User: The target is the Legionella conjugal transfer protein TrbH.

Target sequence: MMKNLVLVLMLLSLSACTSMRYGNVSQMSEKSTEFIVKESLIRLVSLYPPAKTKLAIVRPRDNFGLKLIKALRQSGYSVSEGSNAKGAINFFYVMDAPIQNKLYRVTLYLGSKTLTRAYSIKKGTLRPLGLWTRQE

Starting binder: SIREALERAKEEFLRVMIVLIKRHDALVDAIEDASSDDAAAVARAKRQLRRLNEIFSRKQENYDQIERLLQ

Predicted structure:
Amino acid sequence: MMKNLVLVLMLLSLSACTSMRYGNVSQMSEKSTEFIVKESLIRLVSLYPPAKTKLAIVRPRDNFGLKLIKALRQSGYSVSEGSNAKGAINFFYVMDAPIQNKLYRVTLYLGSKTLTRAYSIKKGTLRPLGLWTRQE
Amino acid sequence: SIREALERAKEEFLRVMIVLIKRHDALVDAIEDASSDDAAAVARAKRQLRRLNEIFSRKQENYDQIERLLQ
């Protein structure tokens, strides 16, 4: 019983970590979601040419991720849902709100590289805030 | 302790980012609300917004680095 409880707690911890990497802010409108998808796509195309780039991603369960994958495929990226694609870059994302109702953030993980963009919100409309940051 | 110092730094960057968000929104409002009569004021607001966005990105990078150290 104690061993099974520890295993369940460890599995729950792993699931929580995975969910954070594919999270979506539930308070975002459809318009705001599509705006950030477009912003993310523009940044990705500028750094990773679609014809030369294979992406591997765990299937998203949230609206942002589903829209992003669709947009990536429509732009010409090869997107596999799962591991083990040869030459594919592991792709993850997090959408969060470090300051509720004031600061929204998208983070894109491409292998070891991280790209981050922030947005303020006023009257339901997102506004780009800061610059895209990059961490190697 | 080092952890306590990192938590205080994180809170300070968060507080600064909140101030910058308020200024950002005021500058964007000023640009969007400007009449065509005051091109110089709009140009000044746009320059201030560019500088503010550079400052914000630096603070956010520091905040993100601290978050990683605390994990």

Expert: Every structure and outcome discussed here is a computed prediction, not a measurement.

User: Does K22D give this binder better affinity than the starting design has?

Expert: Yes, better predicted affinity. Binder Lys22, on helix 1, has no stable partner, whereas Asp22 forms a salt bridge with target Lys102. Opposite charges presumably explain the gain. Binder Ile18 also settles against that lysine. This candidate becomes the baseline.

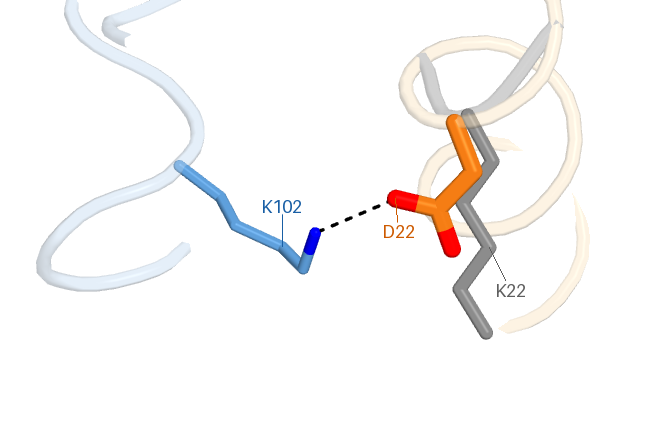
K22D beside target Lys102, with the old side chain gray, the new one orange and the target's residues blue. These views use one predicted model apiece and draw its polar contacts as dashes; some don't hold up in repeat predictions, and the text doesn't count them.

User: Should I expect E61D to boost binding?

Expert: No, expect no real change. Binder Glu61, on helix 2, rests against target Thr133, which the shorter aspartate only grazes, so that contact seems to contribute little. The baseline stays.

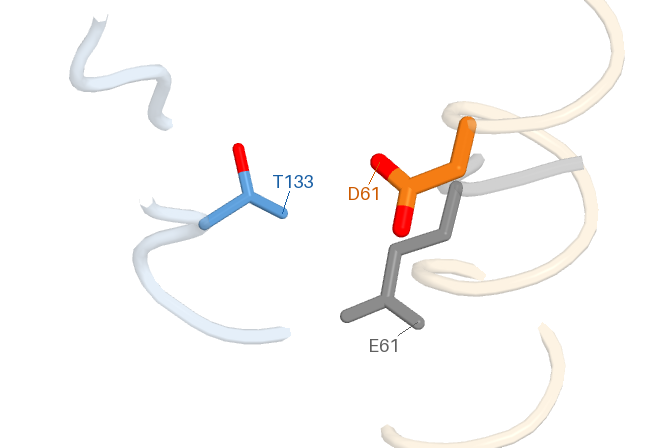
E61D beside target Thr133.

User: What would you expect Q60F to do to binding strength?

Expert: Probably nothing. Binder Gln60, on helix 2, brushes target Leu103, Arg105, Thr116 and Ala118. Phenylalanine packs against Leu103, Ala118 and Leu129, but binder Phe56 loses Leu103, perhaps trading one hydrophobic contact for another. The baseline keeps Gln60.

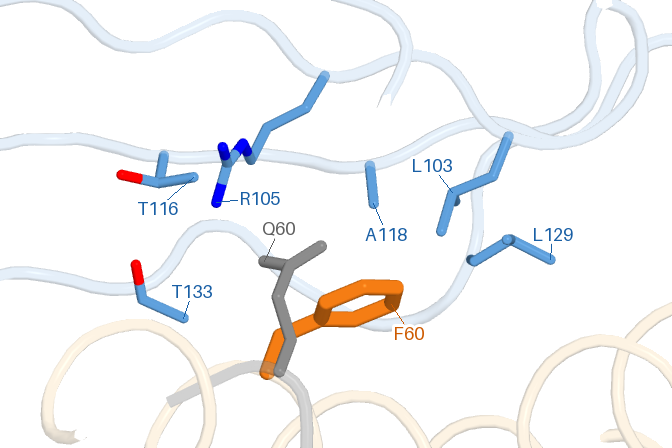
Q60F among target Leu103, Arg105, Thr116, Ala118 and Leu129.

User: Does I18R give better affinity than the baseline has?

Expert: No, about equal predicted affinity, so it is dropped. On helix 1, arginine lies against target Ile99 and Lys102 as isoleucine does, plausibly using its hydrocarbon stem. Packing shifts elsewhere bring no net benefit.

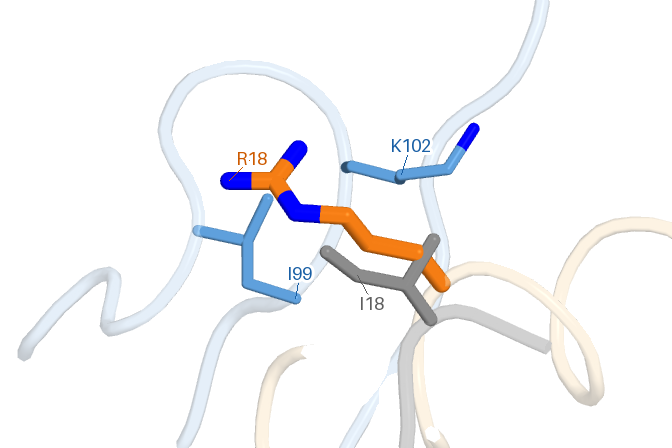
I18R beside target Ile99 and Lys102.

User: Should I expect I18V/D29Y to boost binding?

Expert: No, expect a steep decline. On helix 1, Val18 still meets target Ile99 and Lys102, but Tyr29 loses Asp29's salt bridges to target Lys122 and Arg127. Binder His24 and Asp25 also lose hydrogen bonds to the target. The missing charge is a plausible cause, though neither mutation is tested alone. The baseline stands.

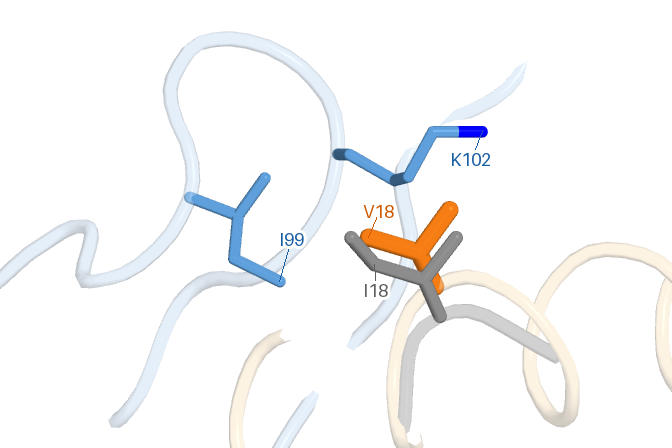
I18V beside target Ile99 and Lys102.

User: What would D25H/S57Q do to binding, if anything?

Expert: Probably weaken it. On helix 1, His25 keeps the hydrogen bond to target Ser120 and touches Lys122, but binder positions 25 and 29 both lose their salt bridges to target Arg127. On helix 2, Gln57 keeps serine's hydrogen bond to the backbone of target Leu131 and adds one to that of Trp132. The losses apparently outweigh the gains, and neither mutation is kept.

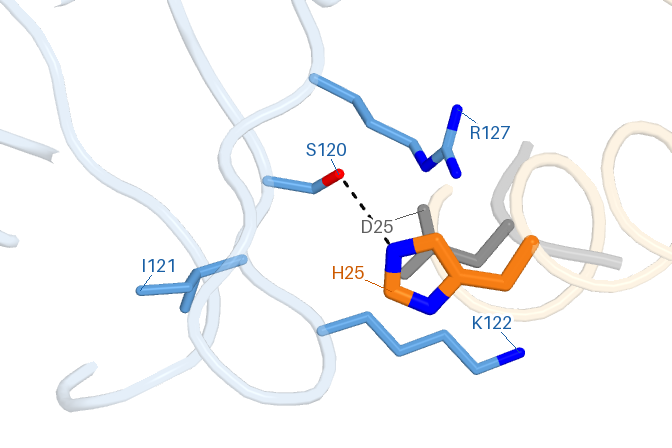
D25H among target Ser120, Ile121, Lys122 and Arg127.

User: Does E67P improve affinity over the baseline?

Expert: No, poorer predicted affinity. Binder Glu67, near the end of helix 2, forms a salt bridge with target Arg105, while proline makes no lasting contact. Lacking a backbone NH, proline may also disturb the helix. Glu67 stays.

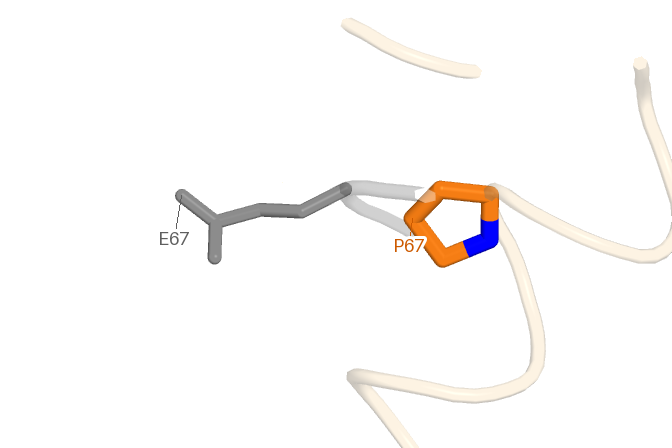
E67P, with the old binder laid onto the new pose.

User: Should I expect a boost from I18S/Q65R?

Expert: Yes, a boost is predicted. Binder Ile18's packing against target Ile99 and Lys102 gives way to a hydrogen bond from Ser18 to Lys102, and binder Leu14 gains contact with target Pro98. Position 65, on helix 2, has no steady partner before or after. The contacts change around Ser18, but credit belongs to the pair, and both enter the baseline.

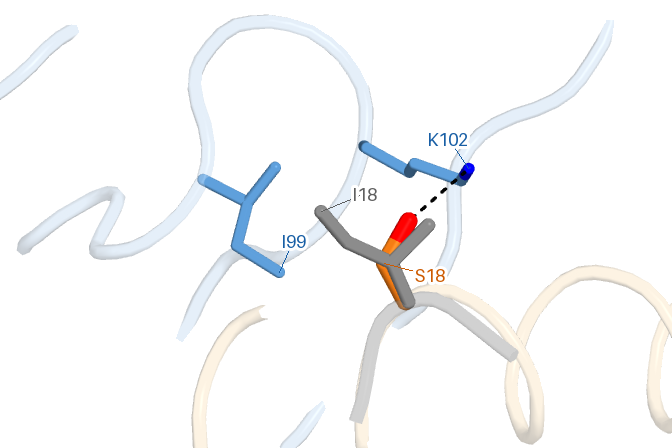
I18S beside target Ile99 and Lys102.

User: What do you expect I21T to do to binding strength?

Expert: I expect it to strengthen binding. Binder Ile21, on helix 1, touches target Lys102, Leu103 and Leu129. Threonine gives up Leu103, while binder Ser18 gains a backbone hydrogen bond with Lys102. The smaller, more polar side chain may let that lysine settle better. I21T joins the baseline.

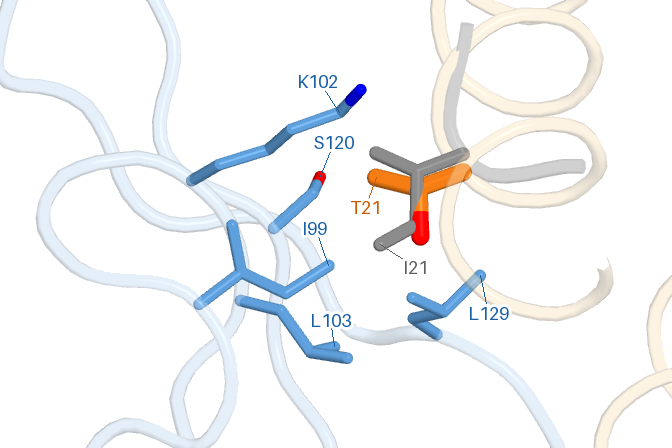
I21T among target Ile99, Lys102, Leu103, Ser120 and Leu129.

User: Does N53A give better affinity than this baseline has?

Expert: No, poorer modelled affinity. Binder Asn53, on helix 2, sits against target Gly130 and hydrogen-bonds to its backbone. Alanine still touches the glycine but its side chain cannot make that bond, and binder Phe56 loses contact there too. The amide may anchor this patch, and Asn53 is retained.

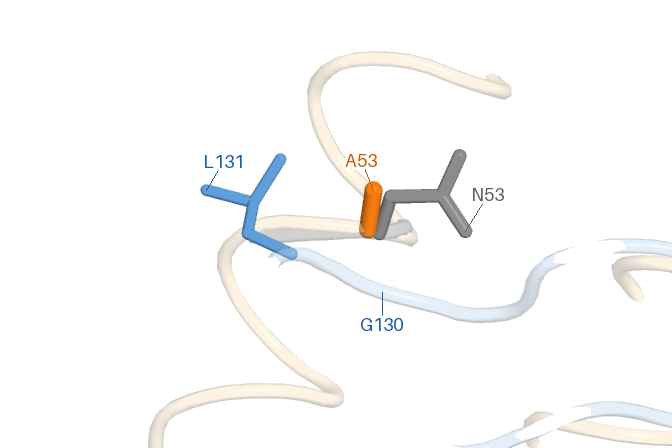
N53A beside target Gly130 and Leu131, with the old binder laid onto the new pose.

User: Should I expect A41R/S57A to boost binding?

Expert: No, expect no change. Both lie on helix 2, where position 41 engages nothing consistently either way. Ala57 replaces serine's hydrogen bond to the backbone of target Leu131 with packing against that residue, suggesting the bond is dispensable. The baseline is unchanged.

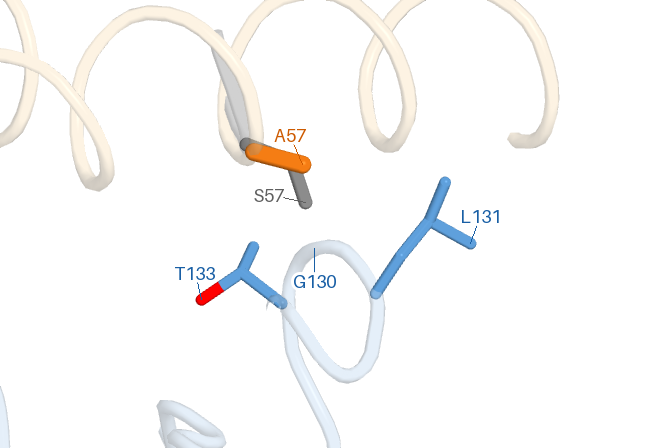
S57A beside target Gly130, Leu131 and Thr133.

User: What would N53F/F56Y do to binding?

Expert: It is predicted to weaken it greatly. In the baseline, binder Asn53 bonds to target Gly130, and its helix 2 neighbour Phe56 nestles among target Leu103, Ala118, Leu129 and Gly130. This candidate cannot be placed reliably, so its contacts are unknown. Crowding or a buried hydroxyl could be responsible. Both mutations are discarded.

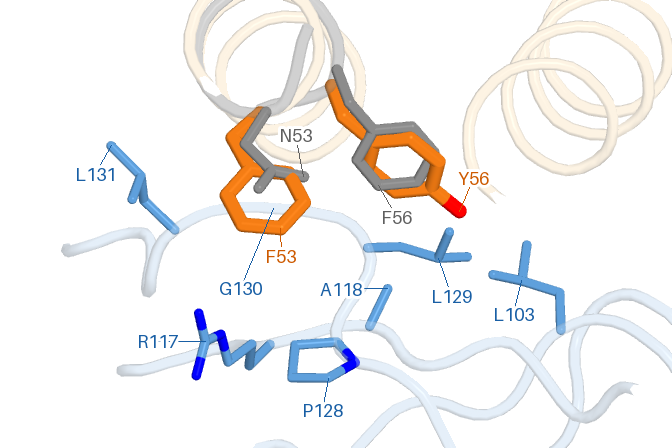
N53F/F56Y with target Leu103, Ala118, Leu129 and Gly130.

User: Does E61Q give better affinity than the baseline has?

Expert: No, about equal computed affinity. Glutamine leans on target Thr133 just as binder Glu61 does, so the charge seems unimportant here. Glu61 remains.

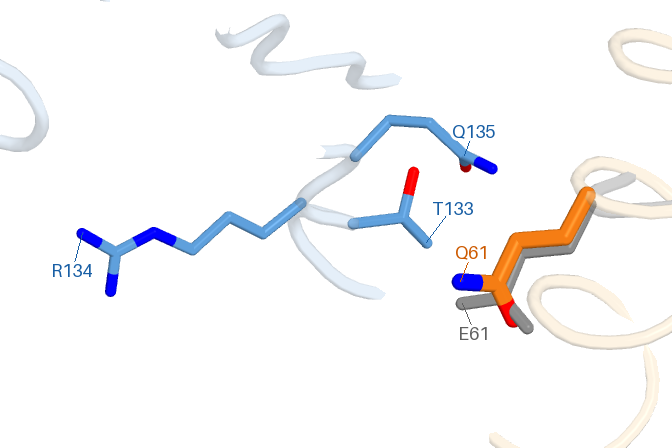
E61Q beside target Thr133, Arg134 and Gln135.

User: Should I expect E32R/E61D to boost binding?

Expert: No, expect a decline. On helix 1, Glu32's salt bridge to target Arg127 is replaced by two positive charges close together. Binder Asp61 loses target Thr133, and binder Arg68 loses its hydrogen bond to target Gln135. Since E61D alone is neutral on an earlier baseline, repulsion is the likelier cause. Neither is kept.

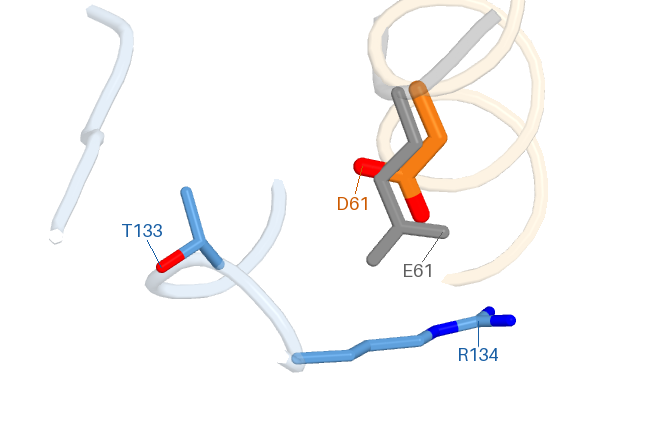
E61D beside target Thr133 and Arg134.

User: What would you expect T21W/Q60M to do to binding strength?

Expert: I expect it to weaken binding sharply. Binder Thr21 fits against target Lys102 and Leu129, while binder Gln60 skims target Arg105 and Thr116 through Ala118. With both mutated, no trustworthy bound arrangement emerges. Tryptophan may be too bulky, but its effect cannot be separated from methionine's. The baseline holds.

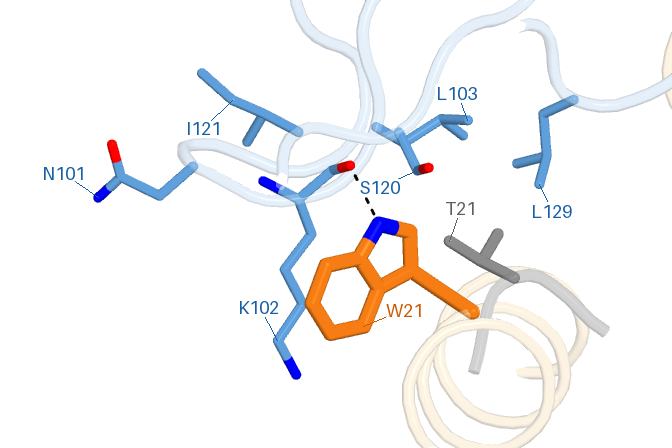
T21W among target Lys102, Leu103, Ser120 and Leu129.

User: Does Q48M improve affinity over the baseline?

Expert: No, about equal predicted affinity. Neither glutamine nor methionine at this helix 2 position makes a sustained contact with the target, and the mutation is left out.

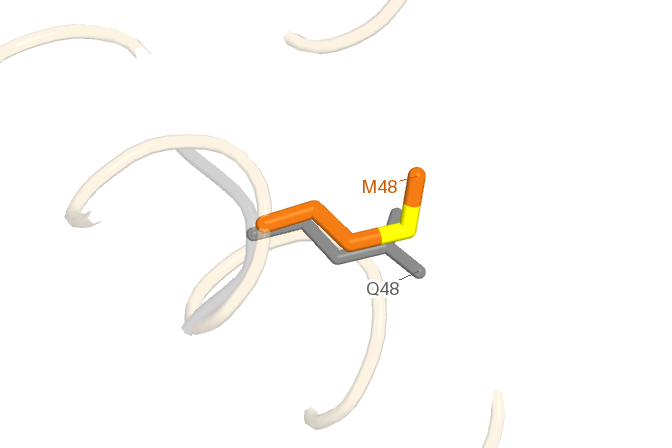
Q48M, with no target residue close enough to be drawn.

User: Which design is best overall, and what does this target want?

Expert: The best carries I18S/T21 in helix 1 together with Asp22 and Arg65, that is, I18S/I21T/K22D/Q65R. It is predicted to bind far better than the start, with a confidently modelled interface.

Final binder: SIREALERAKEEFLRVMSVLTDRHDALVDAIEDASSDDAAAVARAKRQLRRLNEIFSRKQENYDRIERLLQ

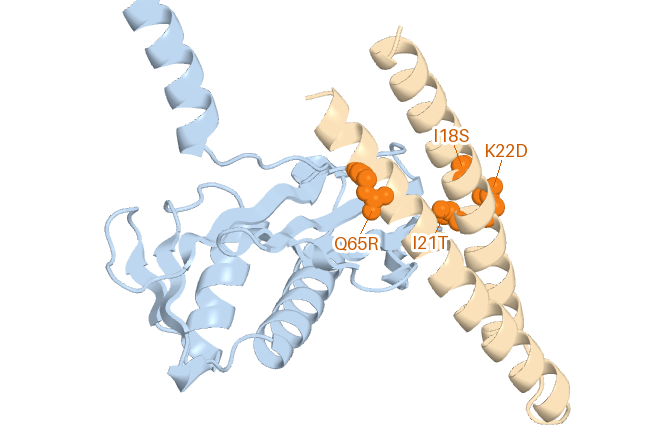
The final complex, with the target pale blue, the binder pale orange and the mutated side chains as orange spheres.

The predictions favor acidic side chains facing the target's basic ones. Binder Asp22 pairs with target Lys102, binder Asp25, Asp29 and Glu32 meet the target's Lys122 and Arg127 patch, and binder Glu67 and Asp64 pair with target Arg105.

Near target Lys102, they favor the binder's small polar Thr21 and Ser18, the latter tested only alongside Arg65. They also favor keeping binder Phe56 on the target's hydrophobic Leu103, Ala118 and Leu129, with the amide of binder Asn53 bonded to the backbone of target Gly130. Binder positions 48, 57, 60 and 61 tolerate some substitutions without gain.

They disfavor removing or reversing the negative charges around target Arg127, proline at binder position 67, and larger aromatics at binder positions 21, 53 and 56, although the evidence on those charges and aromatics comes from paired mutations.